# Editing an antibody against PqqD

The surface this antibody covers is made of helices, strands and loops, with aromatic and aliphatic side chains lying among charged ones. It belongs to PqqD, a peptide chaperone of pyrroloquinoline quinone biosynthesis in Alphaproteobacteria, and the sequence may represent just one domain. Nothing here is measured: all structures and outcomes are model predictions.

Target: MRPERRRAFVTPASRPRLRRHVRLQFDPVRNAWALLSPERVFWPDEVSLDILRRCDGQATMGEMVSALAAEYDADEREVAADVTAFLQEWTDNLLVTL

Starting antibody Fv: VH: EVQLVQSGAEVKKPGASVKVSCKASGYTYLSVYISWVRQAPGQRLEWMGYIYPRIGLTKYNEKFTGRVTITRDTSASTAYMELSSLRSEDTAVYYCARFDYNFLQDYDAGFGYWGQGTLVTVSS VL: DIQMTQSPSSLSASVGDRVTITCRASQDIFGYVNWYQQKPGKAPKLLLYYTSNLASGVPSRFSGSGSGTDYTLTISSLQPEDFATYFCQQFFSPPFTFGGGTKVEIK

Predicted starting complex, target first:
């Protein structure tokens, strides 16, 4: 038996954090927040920024979902599905750790 | 197949409000947004705002300060644009348009799918 | 707001002609330009996004280029179905503004 690298799966108990050398920075030229990584610069939309700002290693995914659902007056189950999918994609792309 | 179907033409008096619907089919993607764009006769297209239908997040062109409200009904797969305090210069064709935005992709969103347009006429 | 200045406002051309339409932004928009075609009574149709990427189903005679503030739509050999009005749009920063349009008419 040999160890396999496993895809990290998002759960309600996950505490997402921006990966080492990944950070949000305001860009005055575009008047927008950039997500900086070692390989490229990204331009998250407003909903992505709201989630990324909460990726501080302290909040659980479940806590993020509750806060965002309250902020947007939105169905908590739909917000959970969206947040899970975003975080999973960002983890898979080495922007976030769980 | 993506289709956006809008409600029919409307005639309104100055000071009234109009609410235009846009029923979308074929979208379940998390990165889908619905924009509203208008075009007065012989004039350029004018972006009014967008909604992210899954959670109701909106962004507005401040030109319409306080007069435009974009909403959705997720159970009906429908977005709405309401424009209040109508004036004669609000006479235009109003379009809904879909754009997909995922900041991890190498492309930025173009408005790839458009509704057929809704003529709103404001006259006394 | 970012202003999009489009030129010419109209042009006359024959089938087979090369047509060039330009758009100038009031500030650098870093390639975030889309191009649309619109025929009378119809909704706009996306032709190009992010300066030079062809939208699905758009013929290769359409191309885009540019950088900074100056962007160009080119139709290499005009076809009968290409007589329409063309608009640029910046998608760099809200509000997402459009150019005034270029009407391409048959000569």
């Amino acid at each position: 038996m040999r160890p396999e690298r496993r895809r990290a799966f998002v759960t309600p108990a996950s505490r997402p954090r921006l990966r080492r050398h990944v950070r949000l920075q305001f860009d005055p030229v575009r008047n927008a927040w950039a997500l900086l990584s070692p390989e490229r610069v990204f331009w998250p939309d407003e909903v992505s920024l709201d989630i990324l700002r909460r990726c501080d290693g302290q909040a659980t995914m479940g806590e993020m979902v509750s806060a965002l659902a309250a902020e947007y007056d939105a169905d908590e189950r739909e917000v959970a599905a969206d947040v899970t999918a975003f975080l999973q994609e960002w983890t898979d792309n080495l922007l976030v750790t769980l | 197949e993506v289709q956006l179907v809008q409600s029919g033409a409307e005639v309104k008096k100055p000071g009234a409000s109009v609410k235009v619907s846009c029923k979308a089919s074929g979208y379940t993607y998390l990165s889908v947004y619905i924009s509203w764009v208008r075009q007065a006769p012989g004039q350029r297209l004018e972006w009014m705002g967008y909604i992210y239908p899954r959670i109701g997040l909106t962004k507005y062109n401040e030109k319409f300060t306080g007069r435009v409200t974009i909403t959705r009904d997720t159970s009906a797969s429908t977005a709405y644009m309401e424009l209040s305090s109508l004036r004669s210069e609000d006479t235009a064709v109003y379009y809904c348009a879909r754009f997909d935005y995922n900041f991890l992709q190498d492309y930025d969103a173009g408005f790839g799918y458009w509704g057929q347009g809704t003529l709103v006429t404001v006259s006394s | 707001d970012i202003q999009m200045t489009q030129s010419p406002s109209s042009l006359s051309a024959s089938v087979g002609d090369r047509v060039t339409i330009t758009c100038r932004a009031s500030q650098d928009i870093f390639g975030y330009v889309n191009w649309y075609q619109q025929k009378p009574g119809k909704a706009p149709k996306l032709l190009l996004y992010y300066t030079s990427n062809l939208a699905s189903g758009v013929p290769s005679r359409f191309s885009g280029s540019g950088s900074g503030t100056d962007y160009t739509l080119t139709i290499s050999s005009l076809q009968p179905e290409d007589f329409a009005t063309y608009f640029c749009q910046q998608f760099f920063s809200p509000p997402f503004t459009f150019g005034g349009g270029t009407k391409v008419e048959i000569k």

H: marks the binder's heavy chain and L: its light chain, while residues without a prefix are the target's. Numbering is sequential along each chain. Each variant is compared with the baseline, the best design so far.

## H:Tyr101→Lys

Q: H:Tyr101, in CDR-H3, hydrogen-bonds to the Trp43 backbone and packs against Asp45. How does lysine compare?

A: It ranks worse. Lysine still touches Asp45 but loses the hydrogen bond and forms no salt bridge, so its charge apparently cannot make up for tyrosine's fit.

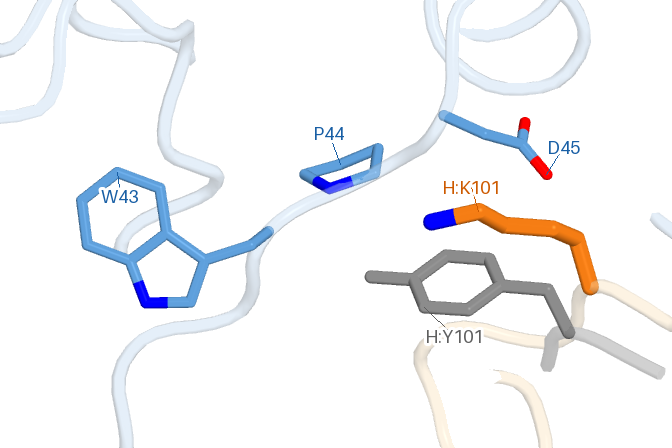
H:Tyr101→Lys beside Trp43, Pro44 and Asp45, with the old side chain gray, the new one orange and target residues blue. Here and below, any dashes link polar atoms that lie close in one sampled model; a bond that most other predictions lack is treated as absent in the text.

## L:Phe92→Leu

Q: L:Phe92, in CDR-L3, rests against Arg30. What happens with leucine?

A: The ranking is about the same, and the baseline stays. Leucine makes no lasting target contact, which suggests that the ring's packing contributes little.

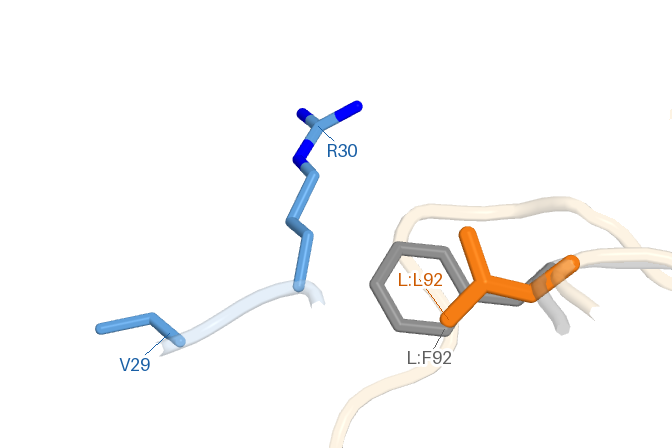
L:Phe92→Leu with Val29 and Arg30.

## H:Tyr107→Asp and L:Thr51→Gly

Q: Neither H:Tyr107 in CDR-H3 nor L:Thr51 in CDR-L2 steadily touches the target. What does replacing both do?

A: The variant ranks worse. The new residues make no steady contact either, so contacts offer no explanation. One or both originals may support the binder's loops.

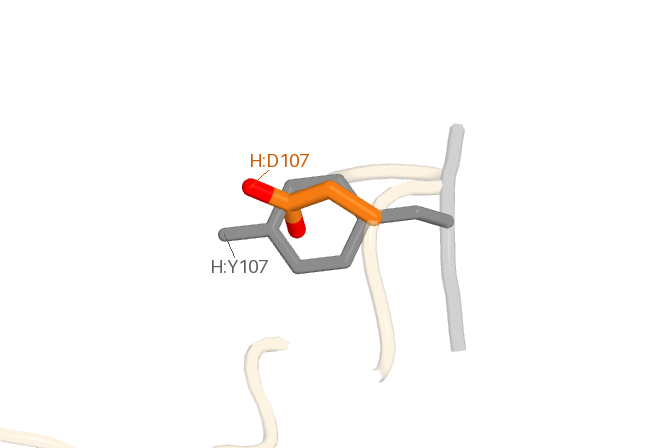
H:Tyr107→Asp, with no target residue near enough to draw.

## H:Tyr52→Ile, H:Leu104→Pro and L:Phe30→Val

Q: H:Tyr52, in CDR-H2, packs on Val47 and hydrogen-bonds to Asp82. H:Leu104, in CDR-H3, touches Phe42, Glu89, Trp90 and Asn93, and L:Phe30, in CDR-L1, meets Val29. How do three smaller residues fare?

A: They rank far worse, with no reliable placement on the target. Isoleucine lacks the hydroxyl for Asp82 and proline constrains the backbone, but no single edit can be blamed.

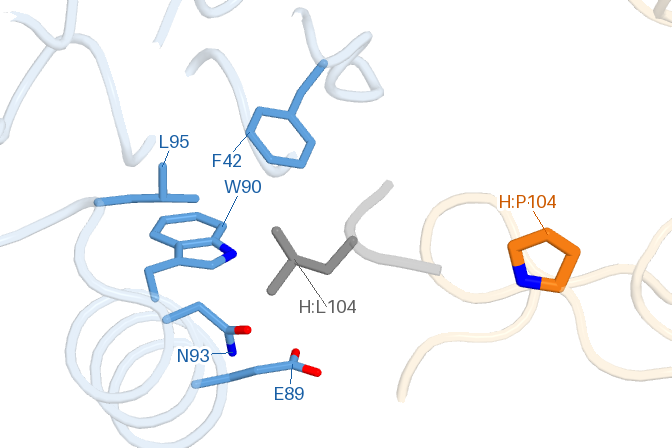
H:Leu104→Pro near Phe42, Glu89, Trp90 and Asn93, with the variant overlaid on the earlier design's pose.

## H:Asp106→Asn

Q: H:Asp106, in CDR-H3, forms a salt bridge with Arg40. What follows from swapping it for a neutral amide?

A: This variant ranks better and becomes the baseline. Asparagine only grazes Arg40, which now hydrogen-bonds to the H:Leu104 backbone. Burying a charge costs favorable interactions with water, so the salt bridge may have been worth less than it looked.

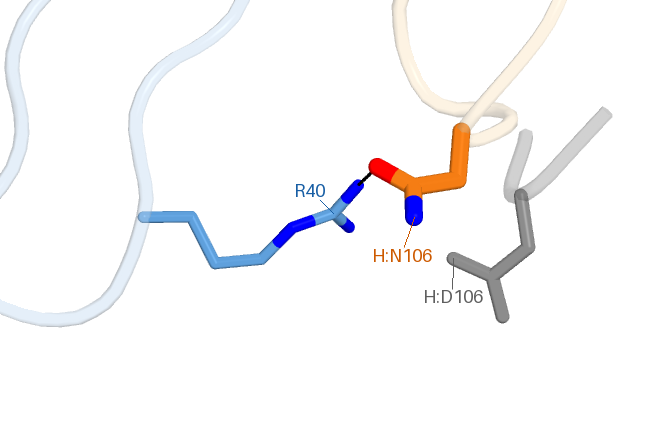
H:Asp106→Asn beside Arg40.

## H:Tyr52→Trp, H:Leu57→Val and H:Tyr101→Ala

Q: H:Tyr52 contacts Val47 and Asp82, H:Leu57 in CDR-H2 lies against Glu46, Val47 and Tyr72, and H:Tyr101 meets Trp43 and Asp45. What if the first grows and the others shrink?

A: The result ranks far worse, and its docking is uncertain. Alanine cannot supply tyrosine's hydrogen bond, while tryptophan may crowd the site and valine fall short. Their shares are unknown.

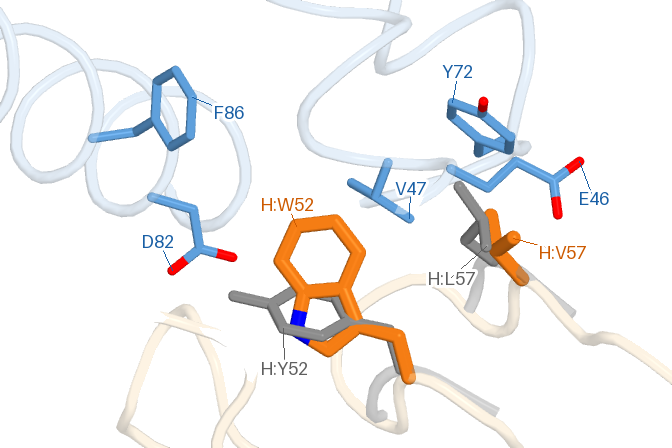
H:Tyr52→Trp and H:Leu57→Val among Glu46, Val47, Tyr72, Asp82 and Phe86.

## H:Asn102→Pro

Q: H:Asn102, in CDR-H3, hydrogen-bonds to Glu89. How does proline do here?

A: On its own it ranks far worse, leaving no dependable model of the complex. Proline cannot donate that bond and restricts the backbone, which may unsettle this particular version of the loop.

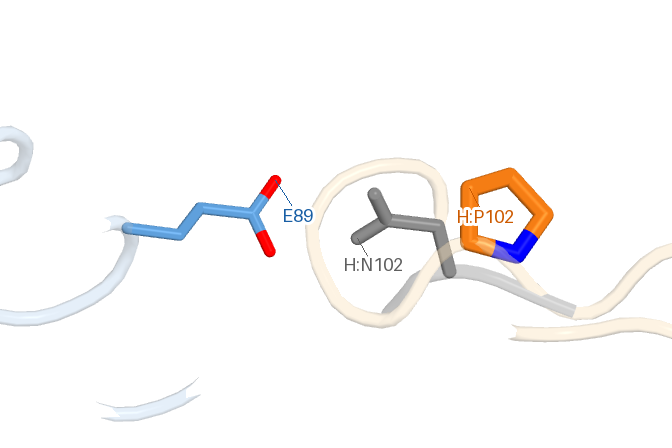
H:Asn102→Pro beside Glu89.

## H:Tyr52→Arg, H:Phe103→Pro and H:Asn106→Lys

Q: H:Phe103, in CDR-H3, nestles among Leu35, Phe42, Trp43, Pro44, Ser48, Leu52 and Trp90. H:Tyr52 contacts Val47 and Asp82, and H:Asn106 brushes Arg40. What comes of changing all three?

A: The combination ranks worse. H:Arg52 touches Val47 and forms a salt bridge with Asp45, H:Pro103 reaches only Trp43, Pro44 and Trp90, and H:Lys106 has no steady partner. H:Leu30 moves from Ala85 and Phe86 to Val47. An underfilled pocket is a plausible cause, though not an isolated one.

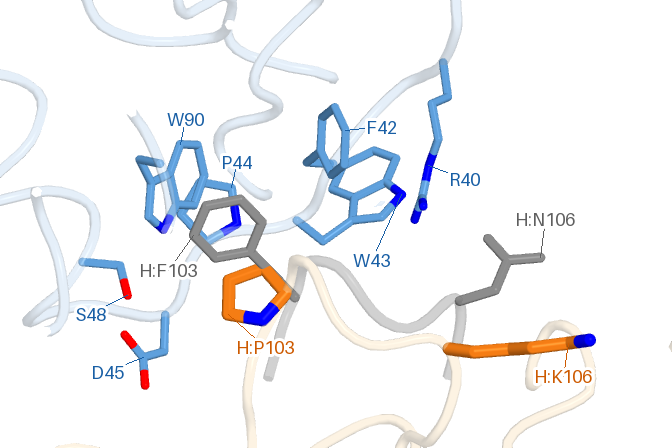
H:Phe103→Pro and H:Asn106→Lys with Arg40, Phe42, Trp43, Pro44 and Trp90.

## H:Phe103→Tyr

Q: H:Phe103 sits in the largely hydrophobic pocket that includes Phe42, Pro44 and Trp90. What does one added hydroxyl do?

A: Tyrosine ranks far worse, and the binder can no longer be positioned with confidence. The pocket probably lacks room or a hydrogen-bond partner for the hydroxyl.

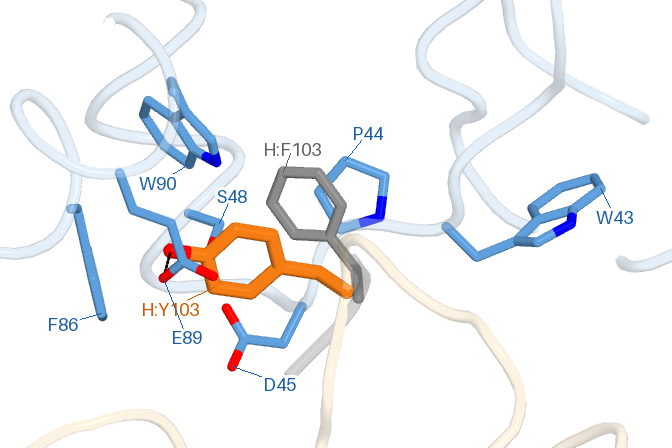
H:Phe103→Tyr among Trp43, Pro44, Ser48, Phe86 and Trp90.

## H:Ile55→Thr, H:Leu57→Glu and L:Gln27→Pro

Q: In CDR-H2, H:Ile55 and H:Leu57 both cover Val47 and Tyr72, and H:Leu57 also touches Glu46. L:Gln27, in CDR-L1, skims Val29. How do these replacements rank?

A: Far worse, with no trustworthy binding geometry. Polar groups likely suit this hydrophobic patch poorly, and glutamate may repel Glu46. The proline could also contribute.

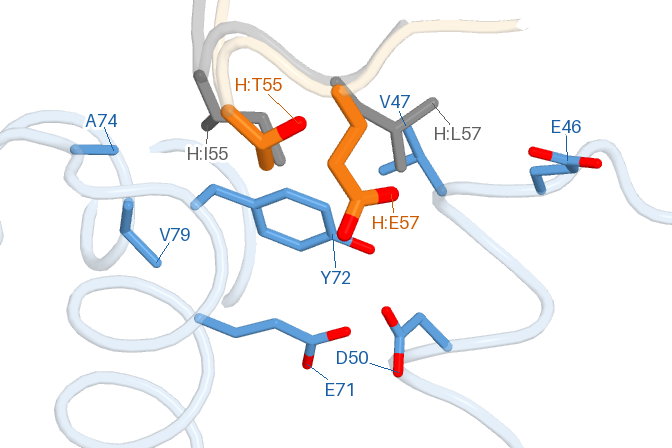
H:Ile55→Thr and H:Leu57→Glu near Glu46, Val47 and Tyr72, with the variant overlaid on the earlier design's pose.

## H:Ile55→Leu

Q: H:Ile55 packs against Val47 and Tyr72. What changes with its isomer?

A: The variant ranks about level and is not kept. Leucine touches Val79 instead, and the H:Leu104 backbone bond to Arg40 disappears. In this setting, one hydrophobic contact seems roughly as good as another.

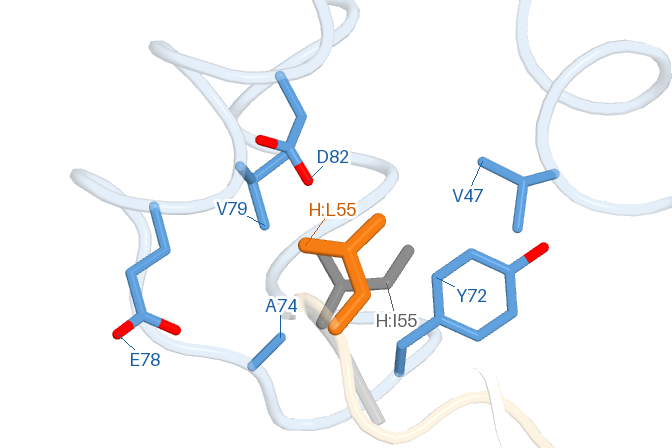
H:Ile55→Leu with Val47, Tyr72 and Val79.

## L:Ser93→Asp

Q: L:Ser93, in CDR-L3, lightly touches Arg30. What is the effect of an acid here?

A: It ranks far worse. Aspartate makes no steady target contact, H:Tyr33 stops packing on Asp45, and H:Leu104 loses its bond to Arg40. The binder may shift, but these losses do not readily explain so large a drop.

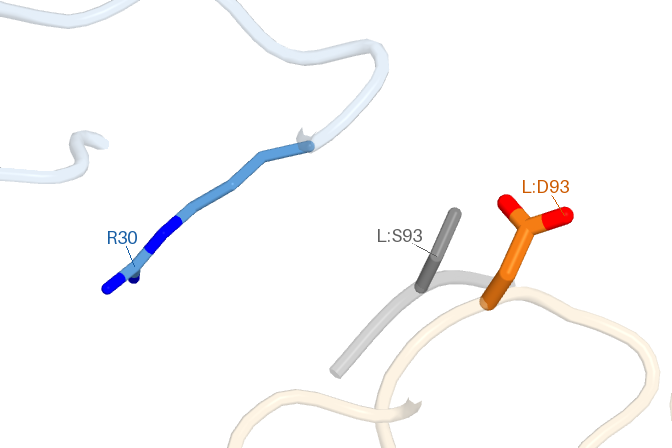
L:Ser93→Asp near Arg30.

## H:Gly112→Asp and L:Tyr32→Glu

Q: H:Gly112, in CDR-H3, has no steady target partner. L:Tyr32, in CDR-L1, packs on Arg30 and hydrogen-bonds to it. How do two acids fare?

A: The ranking barely moves, so the baseline stands. L:Glu32 forms a salt bridge with Arg30, H:Asp112 stays off the target, and H:Leu30 loses Ala85 and Phe86. Gains and losses may cancel.

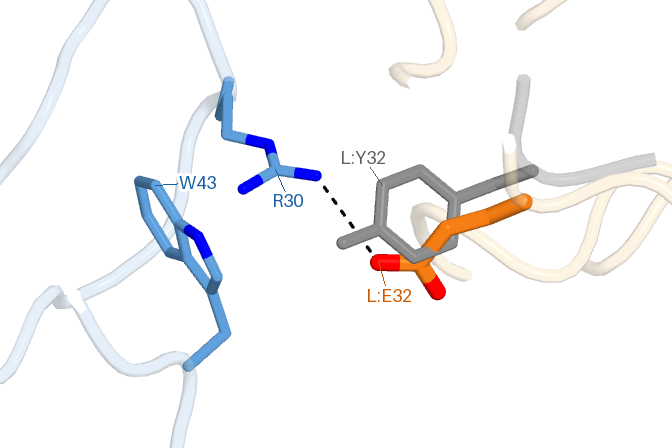
L:Tyr32→Glu with Arg30 and Trp43.

## H:Tyr52→Arg and L:Phe92→Leu

Q: H:Tyr52 contacts Val47 and Asp82, while L:Phe92 packs on Arg30 and bonds to it through its backbone. What does this pairing do?

A: It ranks about the same and is set aside. H:Arg52 keeps Val47 and forms a salt bridge with Asp45, while L:Leu92 lets go of Arg30. Nearby, the H:Leu30 backbone gains a bond to Asp82 and H:Leu57 loses Glu46. Arginine seems tolerable on this acidic surface, which points to the other two edits in the earlier H:Arg52 variant.

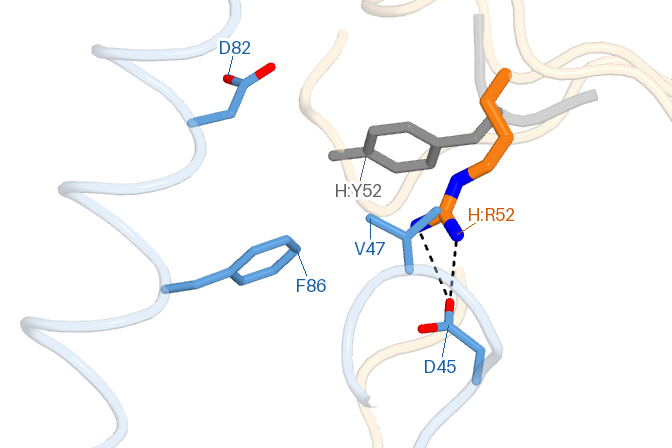
H:Tyr52→Arg among Asp45, Val47, Asp82 and Phe86.

## H:Asn102→Pro, H:Ala109→Asn and L:Tyr32→Glu

Q: H:Asn102 bonds to Glu89, H:Ala109 in CDR-H3 makes no steady target contact, and L:Tyr32 packs and bonds with Arg30. How do these edits behave together?

A: They rank far better, and all three enter the baseline. L:Glu32 forms a salt bridge with Arg30, while neither H:Pro102 nor H:Asn109 steadily touches the target. H:Tyr33 gains a hydrogen bond to the Val47 backbone, and H:Asn106 one to the Val41 backbone. H:Phe103 trades Leu35 and Trp43 for Leu95, and H:Ile55 leaves Val47.

Since the proline ranks far worse alone and the glutamate brings no gain alongside H:Asp112, the edits probably cooperate, perhaps by reseating CDR-H3. None can take the credit individually.

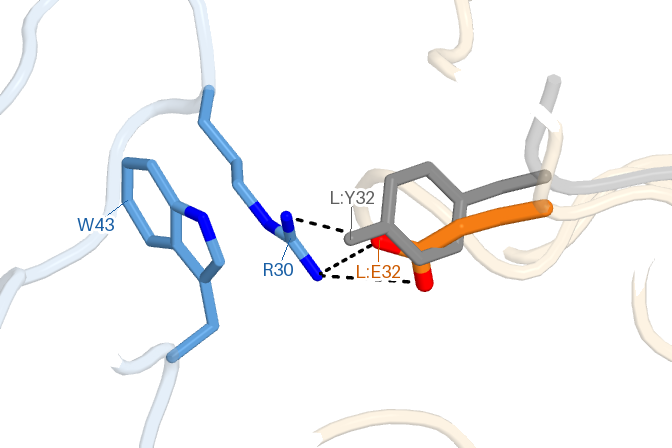
L:Tyr32→Glu beside Arg30 and Trp43.

## H:Ile55→Leu and H:Asp108→Ser

Q: H:Ile55 now touches only Tyr72, and H:Asp108, in CDR-H3, has no steady target contact. What do leucine and serine bring?

A: The pair ranks better, and both are kept. H:Leu55 packs against Val47, Leu68, Tyr72 and Val79, while H:Ser108 stays off the target. Leucine, neutral in the earlier setting, may fit this patch more fully now. Removing a negative charge near an acidic target could also help.

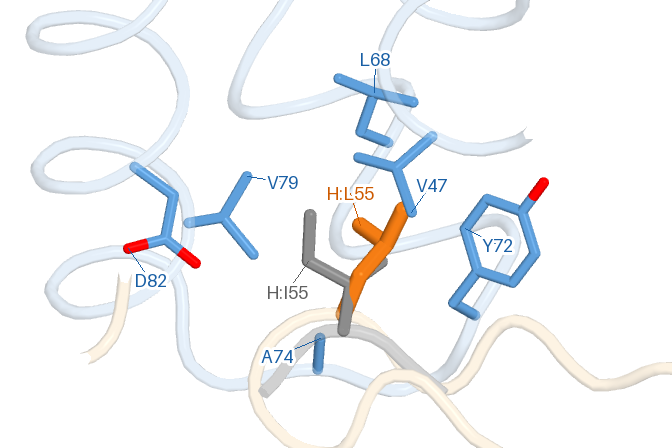
H:Ile55→Leu among Val47, Leu68, Tyr72 and Val79.

## The resulting design

The best design overall carries H:Ile55→Leu, H:Asn102→Pro, H:Asp106→Asn, H:Asp108→Ser, H:Ala109→Asn and L:Tyr32→Glu. It ranks far better than the start, and its interface is predicted with confidence.

Final sequence: VH: EVQLVQSGAEVKKPGASVKVSCKASGYTYLSVYISWVRQAPGQRLEWMGYIYPRLGLTKYNEKFTGRVTITRDTSASTAYMELSSLRSEDTAVYYCARFDYPFLQNYSNGFGYWGQGTLVTVSS VL: DIQMTQSPSSLSASVGDRVTITCRASQDIFGEVNWYQQKPGKAPKLLLYYTSNLASGVPSRFSGSGSGTDYTLTISSLQPEDFATYFCQQFFSPPFTFGGGTKVEIK

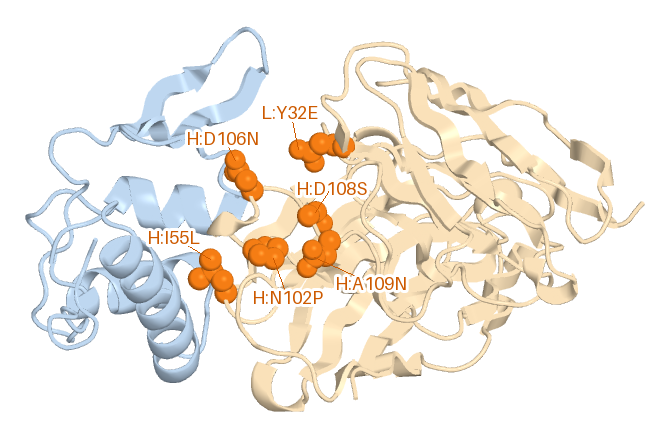
The whole final complex, with the target pale blue, the binder pale orange and side chains that differ from the start as orange spheres.

## What this target wants from a binder

The predictions favor hydrophobic side chains on two patches. Phenylalanine at H:103 fills the pocket of Phe42, Pro44, Trp90 and Leu95, with H:Leu104 alongside. Leucines at H:55 and H:57 cover Val47 and Tyr72.

Around these patches, the modelled interface relies on well-placed polar groups. H:Tyr101, H:Tyr33 and a neutral H:Asn106 hydrogen-bond to the target's backbone. H:Tyr52 bonds to Asp82, though arginine appears tolerated there. H:Arg54 pairs with Glu78 and Asp82, and L:Glu32 with Arg30. H:Tyr33 and H:Arg54 are never edited, so their importance is inferred from contacts alone.

The predictions argue against tyrosine at H:103, lysine at H:101, aspartate at L:93 and, less certainly, polar residues at H:55 and H:57. They favor proline at H:102 only in combination, here with H:Asn109 and L:Glu32, and they give no reason to assume that a nearby opposite charge will improve a design.